The target is tail protein X from Anaerotignum.

Target sequence: MKVEILGYEDYITAEGDTFDILAFKYYTNEKLSSYIIQANLDYVDTLIFEQGISLSIPILNMTEVPESLPPWRKGETS

Starting antibody Fv, numbered sequentially along each chain: VH: QVQLVQSGAEVKKPGASVKVSCKASGYDFNHLFIHWVRQAPGQGLEWIGKINGYNGKTHFNQKFEDRATLTVDRSTSTVYMELSSLRSEDTAVYYCAKSSRTGFDYWGQGTTVTVSS VL: DIQMTQSPSSLSASVGDRVTITCRTSGNIGRALAWYQQKPGKAPKLLIYNANTLADAVPSRFSGSGSGTDYTLTISSLQPEDFATYYCQHKGRNSATFGGGTKVEIK

Every structure and binding outcome here is a computed prediction, and nothing has been measured.

## Candidate 1

Does light-chain G30Y + G92R make the starting antibody stick better to the target?

Prediction: No, it makes modelled binding worse.

Light-chain G30 has no steady contact, and G92 only grazes target Y8. The candidate yields no reliable pose, so its contacts cannot be read. Large side chains may crowd these loops, or the backbone may need glycine's flexibility. The start remains the running best.

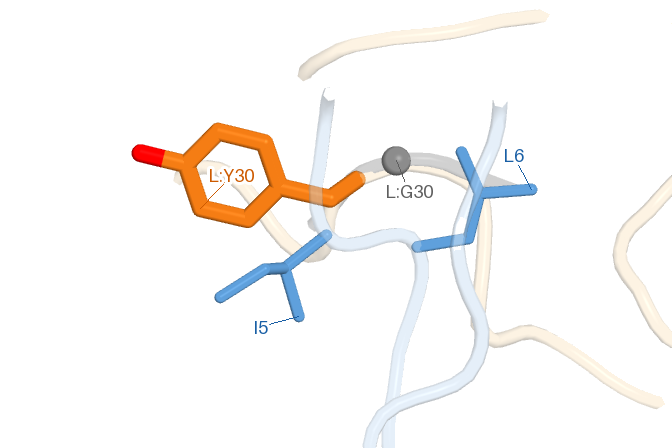
Light-chain G30Y near target I5 and L6, with the old side chain gray, the new one orange and target residues blue. Only one of the repeated predictions is pictured each time, with dashes for its possible hydrogen bonds; the discussion ignores those that don't recur across predictions.

## Candidate 2

Would heavy-chain K57D + light-chain A96V bind any differently from the running best?

Prediction: Yes, it is expected to bind more strongly.

Heavy-chain K57 brushes target Y43 and S54, while D57 brushes only S54. Light-chain position 96 makes no steady contact either way. Elsewhere, light-chain R93 gains a hydrogen bond to the target A39 backbone, so the benefit may be indirect. Both mutations are carried forward.

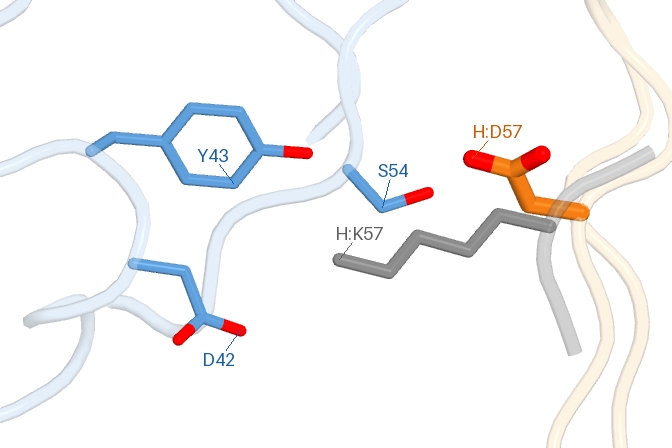
Heavy-chain K57D with target D42, Y43 and S54.

## Candidate 3

Does heavy-chain R101G + light-chain R31V reduce how well the antibody holds on?

Prediction: No, the modelled hold becomes firmer.

Heavy-chain position 101, in CDR-H3, gives up a salt bridge to target E9 and packing against E9 and I59. Light-chain position 31 loosens its contact with target L6. In exchange, light-chain N28 hydrogen-bonds to target E4 and light-chain H90 to the L6 backbone, while heavy-chain S99 packs against target D10. Removing two long arginines may let the loops settle against the target's strands. This becomes the running best.

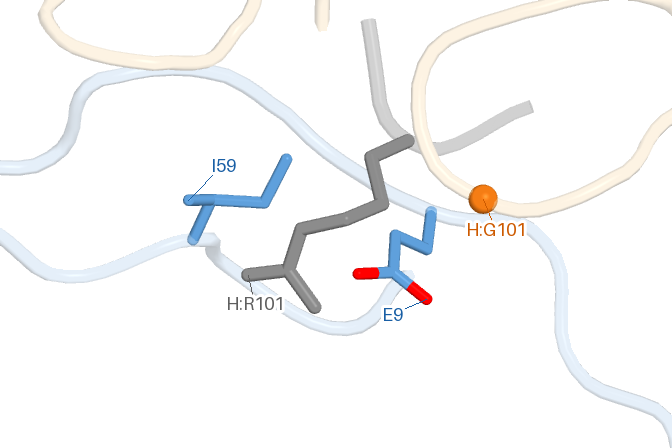
Heavy-chain R101G with target E9 and I59.

## Candidate 4

Should we expect heavy-chain Y54F + light-chain I29R + K91Y + G92L to boost binding?

Prediction: No, expect a steep decline.

Heavy-chain F54 rests on target Q51 and G52 just as tyrosine does. Light-chain R29 has no steady contact, and L92 adds packing on target Y8. However, light-chain K91Y trades a salt bridge to target D10 for a neutral hydrogen bond and packing, and heavy-chain H35 and S99 lose their hydrogen bonds to D10. A carboxylate deprived of partners is a plausible cause. The running best stays.

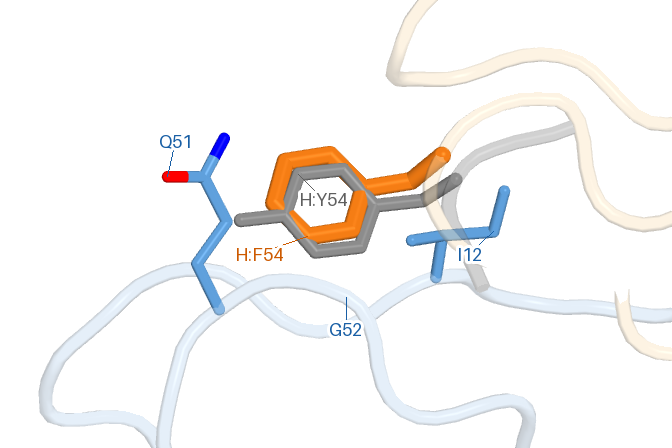
Heavy-chain Y54F with target I12, Q51 and G52.

## Candidate 5

Is binding enhanced by heavy-chain T102P + light-chain N94F?

Prediction: No, computed binding is greatly diminished.

Locally, both look harmless: heavy-chain P102 packs against target I59, which threonine only grazes, and light-chain F94 makes a new, faint contact with target S56. But the light-chain N28 and H90 hydrogen bonds to target E4 and L6 disappear, as does heavy-chain S99 packing on D10. These losses may outweigh the added packing. The candidate is set aside.

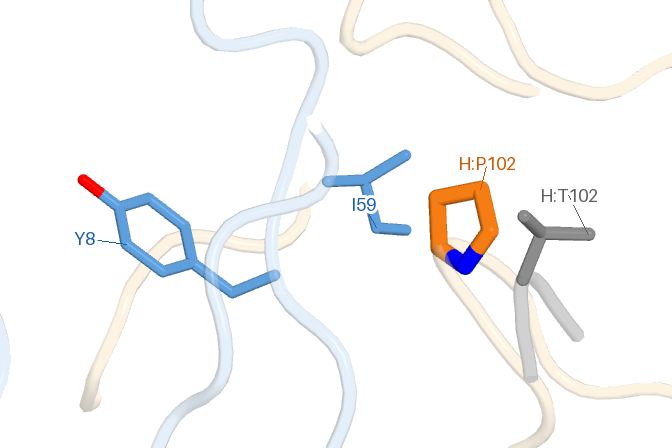
Heavy-chain T102P with target Y8 and I59.

## Candidate 6

Does heavy-chain H31R + F104M make the antibody stick better?

Prediction: No, modelled binding gets worse.

Heavy-chain H31, in CDR-H1, hardly reaches target I12 and Q51, whereas the longer arginine hydrogen-bonds to Y11 and the I12 backbone. Heavy-chain position 104 has no steady contact before or after. Meanwhile, heavy-chain H35 and S99 again lose their bonds to target D10, perhaps because F104 supports the loop from behind. The running best is unchanged.

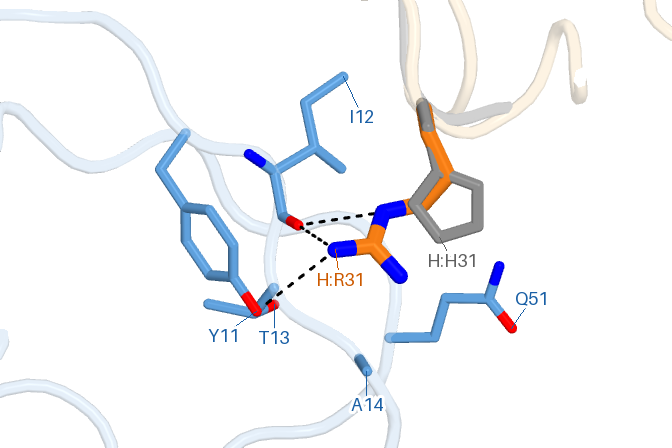
Heavy-chain H31R with target Y11, I12, T13, A14 and Q51.

## Candidate 7

Would heavy-chain S99L + T102E + light-chain A32E + G92N bind any differently from the running best?

Prediction: Yes, it is expected to bind far more weakly.

Leucine at heavy-chain 99 cannot make serine's hydrogen bond to target D10, and the heavy-chain H35 bond goes too. Light-chain A32 packs against target L6, but glutamate only skims it. Heavy-chain E102 and light-chain N92 find no steady partner. Two extra acids probably suit this acidic, partly hydrophobic surface poorly. Nothing is carried forward.

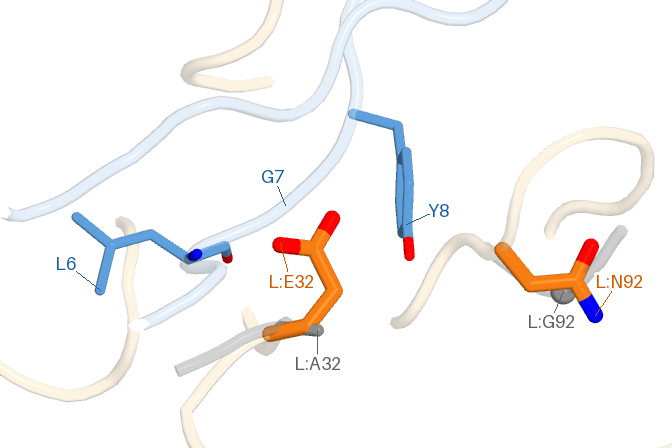
Light-chain A32E + G92N with target L6, G7 and Y8, the old binder overlaid on the new pose.

## Candidate 8

Does heavy-chain K50Q + light-chain I29L + H90I + R93F reduce the antibody's hold?

Prediction: Yes, the modelled hold is sharply reduced.

No trustworthy pose emerges, so only the old contacts can guide us. Heavy-chain K50 forms a salt bridge with target D10, and light-chain H90 and R93 hydrogen-bond to the target backbone at L6 and A39. Light-chain I29 only brushes L6. Removing the charge and these polar side chains at once probably costs too many anchors. The running best stays.

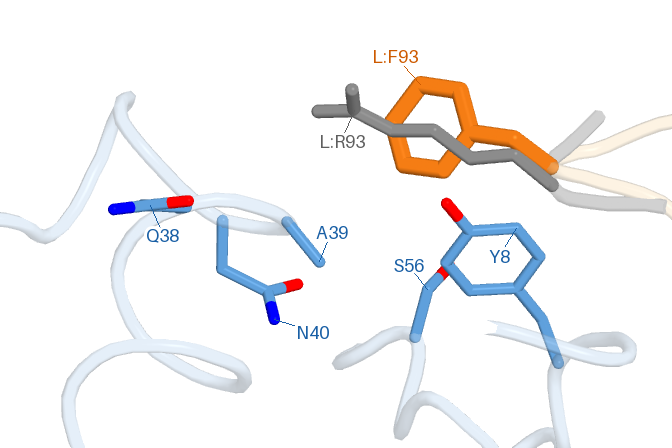
Light-chain R93F with target Y8, A39 and S56.

## Candidate 9

Should we expect a boost from heavy-chain H31R + G101S + light-chain G30V + R93Q?

Prediction: No, expect a large decline.

Light-chain Q93 preserves arginine's packing on target Y8 and its bond to the A39 backbone. Heavy-chain S101 and light-chain V30 remain marginal contacts. Heavy-chain R31 bonds to the target I12 backbone but lies near target K25, a like charge. That repulsion may contribute, though the contacts do not explain so large a drop. The candidate is set aside.

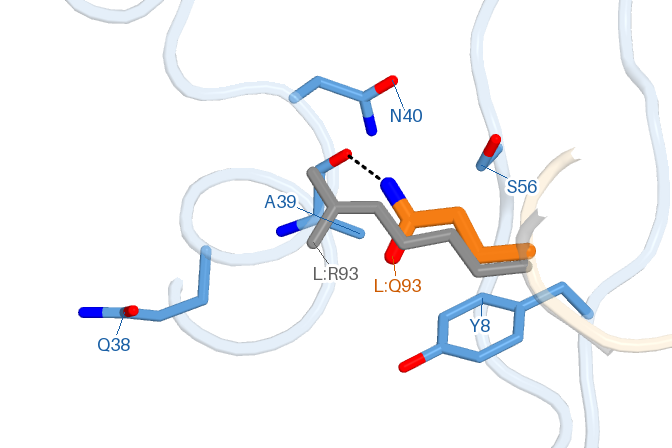
Light-chain R93Q with target Y8, A39 and S56.

## Candidate 10

Is binding enhanced by heavy-chain H31D + F33S + D57Y + light-chain H90L?

Prediction: No, computed binding is severely diminished.

The complex has no dependable pose. In the running best, heavy-chain F33 lies across target D10, Y11, I12 and S54, an area serine is too small to cover. Leucine also lacks the polar ring of light-chain H90, which bonds to the target L6 backbone. These look like greater losses than the faint contacts at heavy-chain 31 and 57. None of the mutations is kept.

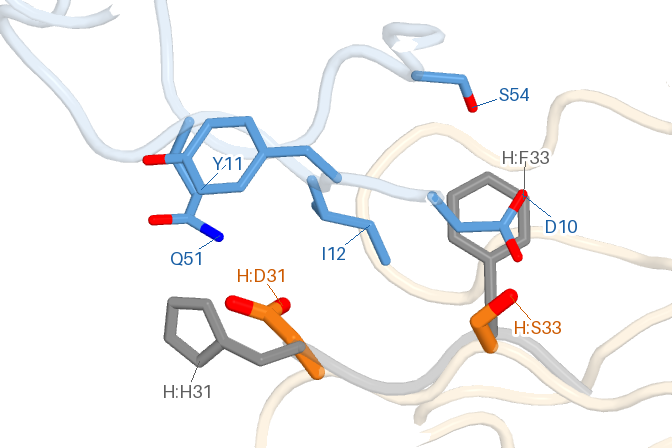
Heavy-chain F33S + H31D with target D10, Y11, I12, Q51 and S54, the candidate overlaid on the earlier pose.

## Candidate 11

Does heavy-chain H31R + G53P + light-chain G30S + N94F make the antibody stick better?

Prediction: Yes, it improves modelled binding.

Heavy-chain R31 turns a faint contact into a hydrogen bond to the target I12 backbone and packing on A14. Light-chain S30 sits more fully against target L6 than glycine does, and heavy-chain D57 gains a bond to target S54. Heavy-chain P53 and light-chain F94 touch the target only lightly. H31R and N94F both appear in earlier setbacks, so their companions evidently matter. All four mutations enter the running best.

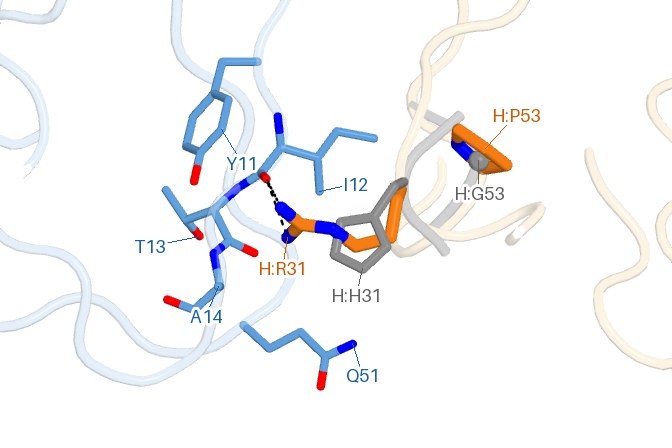
Heavy-chain H31R + G53P with target Y11, I12, T13, A14 and Q51.

## Candidate 12

Would heavy-chain F33E + D57L + light-chain N28Y + S30K bind any differently from the running best?

Prediction: Yes, it is expected to bind much more weakly.

Heavy-chain E33 still packs against target D10 and I12 and bonds to S54, but it puts a negative charge beside D10, which is probably costly. Heavy-chain L57 loses the hydrogen bond to target S54, and light-chain Y28 loses the one to E4. Light-chain K30 keeps the packing on target L6. The running best stands.

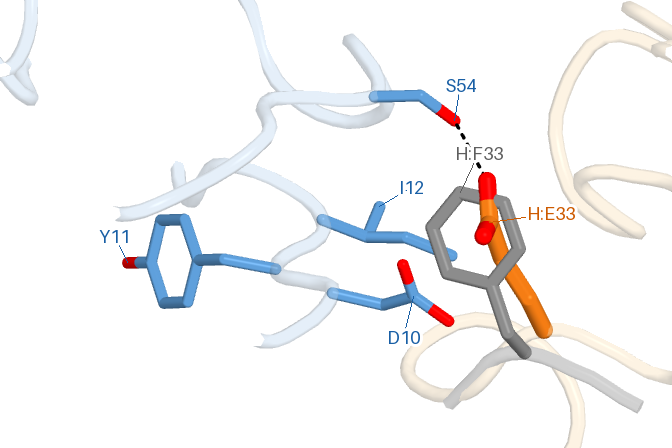
Heavy-chain F33E with target D10, Y11, I12 and S54.

## Candidate 13

Does heavy-chain R31Y + F33G + Y54I + N55F reduce the antibody's hold?

Prediction: Yes, the modelled hold is greatly reduced.

No pose can be assigned with confidence. All four original heavy-chain residues engage the target: R31 and N55 hydrogen-bond to the backbone at I12 and G52, F33 covers D10, I12 and S54, and Y54 rests on Q51 and G52. Replacing them together probably dismantles this side of the interface. Nothing is carried forward.

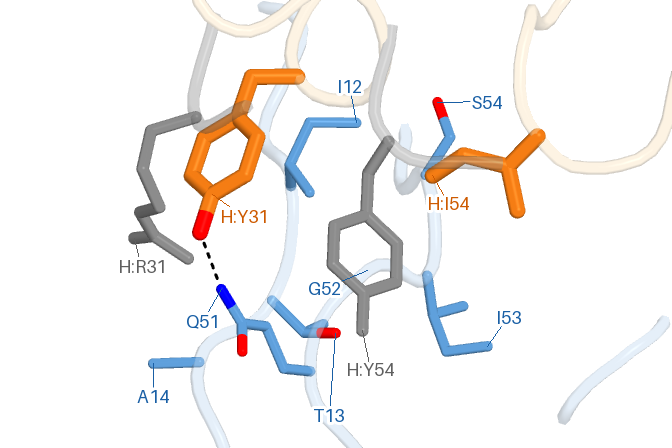
Heavy-chain R31Y + Y54I with target I12, A14, Q51 and G52.

## Candidate 14

Should we expect heavy-chain G101D + light-chain S30R to boost binding?

Prediction: No, expect a decline.

Light-chain R30 exchanges packing on target L6 for a salt bridge to E4, while heavy-chain D101, like glycine, just grazes target E9. Elsewhere, light-chain K91 switches its salt bridge from target D10 to E9, and heavy-chain H35 and S99 lose their bonds to D10. New salt bridges apparently do not repay that disruption. The running best stays.

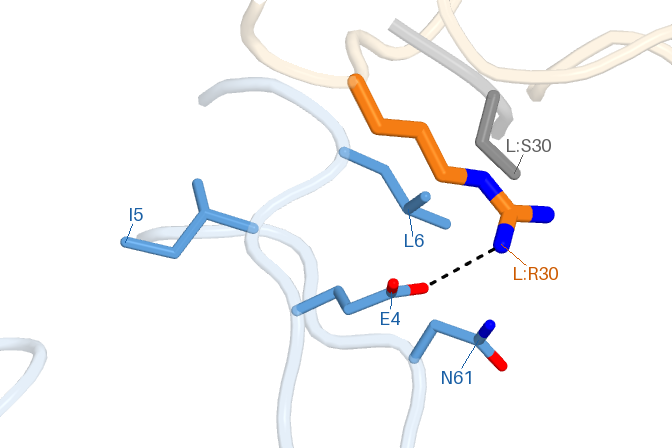
Light-chain S30R with target E4, I5, L6 and N61, the old binder overlaid on the new pose.

## Candidate 15

Is binding enhanced by heavy-chain S100Y + T102P + G103S + light-chain A55G?

Prediction: Yes, computed binding is enhanced.

Heavy-chain P102 packs against target E9 and I59, which threonine only brushes, and the other three positions have no steady contact before or after. Heavy-chain S99 loses its bond to target D10, but heavy-chain K50 gains packing there. Proline may stiffen CDR-H3 usefully, although its poor showing in candidate 5 suggests a dependence on the surrounding residues. This becomes the running best.

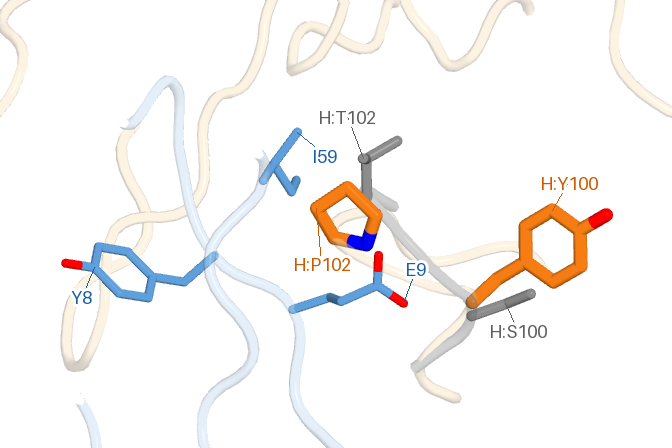
Heavy-chain T102P + S100Y with target Y8, E9 and I59.

## Candidate 16

Does heavy-chain F33Y + light-chain N28R + G92L + F94W make the antibody stick better?

Prediction: No, it makes modelled binding much worse.

Heavy-chain Y33 adds a hydrogen bond to target S54, and light-chain R28 replaces a hydrogen bond to target E4 with a salt bridge. Light-chain L92 and W94 make no steady contact. Heavy-chain H35 loses its bond to target D10, and heavy-chain P102 its packing on I59, suggesting that the added bulk shifts the fit. The running best is retained.

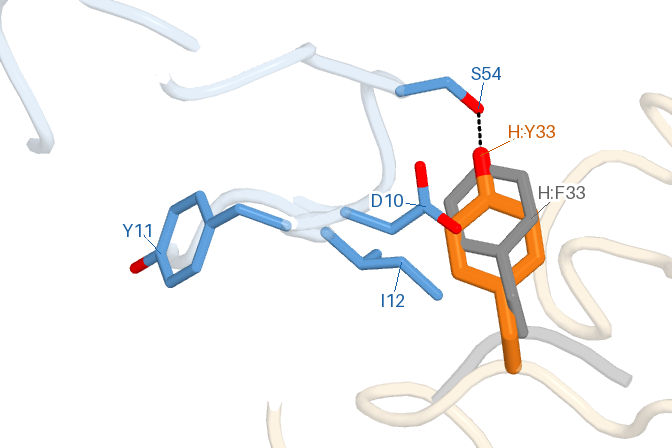
Heavy-chain F33Y with target D10, Y11, I12 and S54.

## Candidate 17

Would heavy-chain F33Y + Y54L bind any differently from the running best?

Prediction: Yes, it is expected to bind more weakly.

Heavy-chain Y33 again bonds to target S54. Heavy-chain L54 packs against target I12 and G52 instead of Q51 and G52, and heavy-chain R31 loses its packing on target A14. The hydroxyl may be awkward to bury, or leucine may cover this patch less well than a ring; the pair cannot tell us which. Neither is kept.

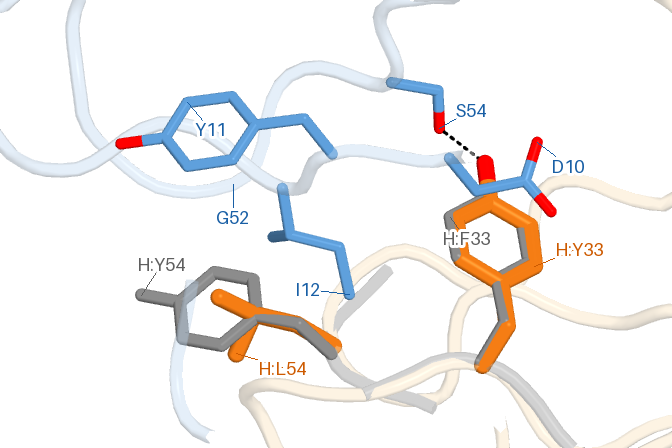
Heavy-chain F33Y + Y54L with target D10, I12, G52 and S54, the old binder overlaid on the new pose.

## What the predictions favor

The overall best is candidate 15, predicted to bind far better than the start, with a confidently modelled interface. It carries heavy-chain H31R + G53P + K57D + S100Y + R101G + T102P + G103S and light-chain G30S + R31V + A55G + N94F + A96V.

Final sequence: VH: QVQLVQSGAEVKKPGASVKVSCKASGYDFNRLFIHWVRQAPGQGLEWIGKINPYNGDTHFNQKFEDRATLTVDRSTSTVYMELSSLRSEDTAVYYCAKSYGPSFDYWGQGTTVTVSS VL: DIQMTQSPSSLSASVGDRVTITCRTSGNISVALAWYQQKPGKAPKLLIYNANTLGDAVPSRFSGSGSGTDYTLTISSLQPEDFATYYCQHKGRFSVTFGGGTKVEIK

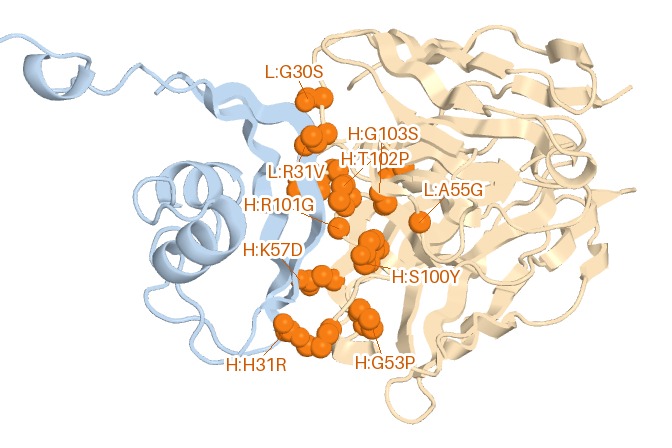
The final complex, with the target pale blue, the binder pale orange and side chains that differ from the start shown as orange spheres.

The predictions favor surrounding target D10 with positive charges at heavy-chain K50 and light-chain K91, plus a hydrogen bond from heavy-chain H35. Every candidate seen to lose that H35 bond fares worse, whereas the heavy-chain S99 bond can be spared.

Around target I12 and G52, they favor aromatic packing from heavy-chain F33 and Y54, with heavy-chain R31, N52, N55 and D57 hydrogen-bonding to the target backbone or S54. Near target E9 and I59, compact heavy-chain G101 and P102 suit the final loop. Target L6 is best met by small side chains at light-chain 30 and 32, with light-chain N28 bonding to target E4, H90 to the L6 backbone, and R93 spanning Y8 and A39.

The predictions discourage acids near target D10 or L6, replacing heavy-chain F33 or Y54, enlarging light-chain G92, and gaining peripheral salt bridges at the expense of D10's partners. Because the mutations all come in groups, these preferences are inferred from combinations and are not established for any single residue.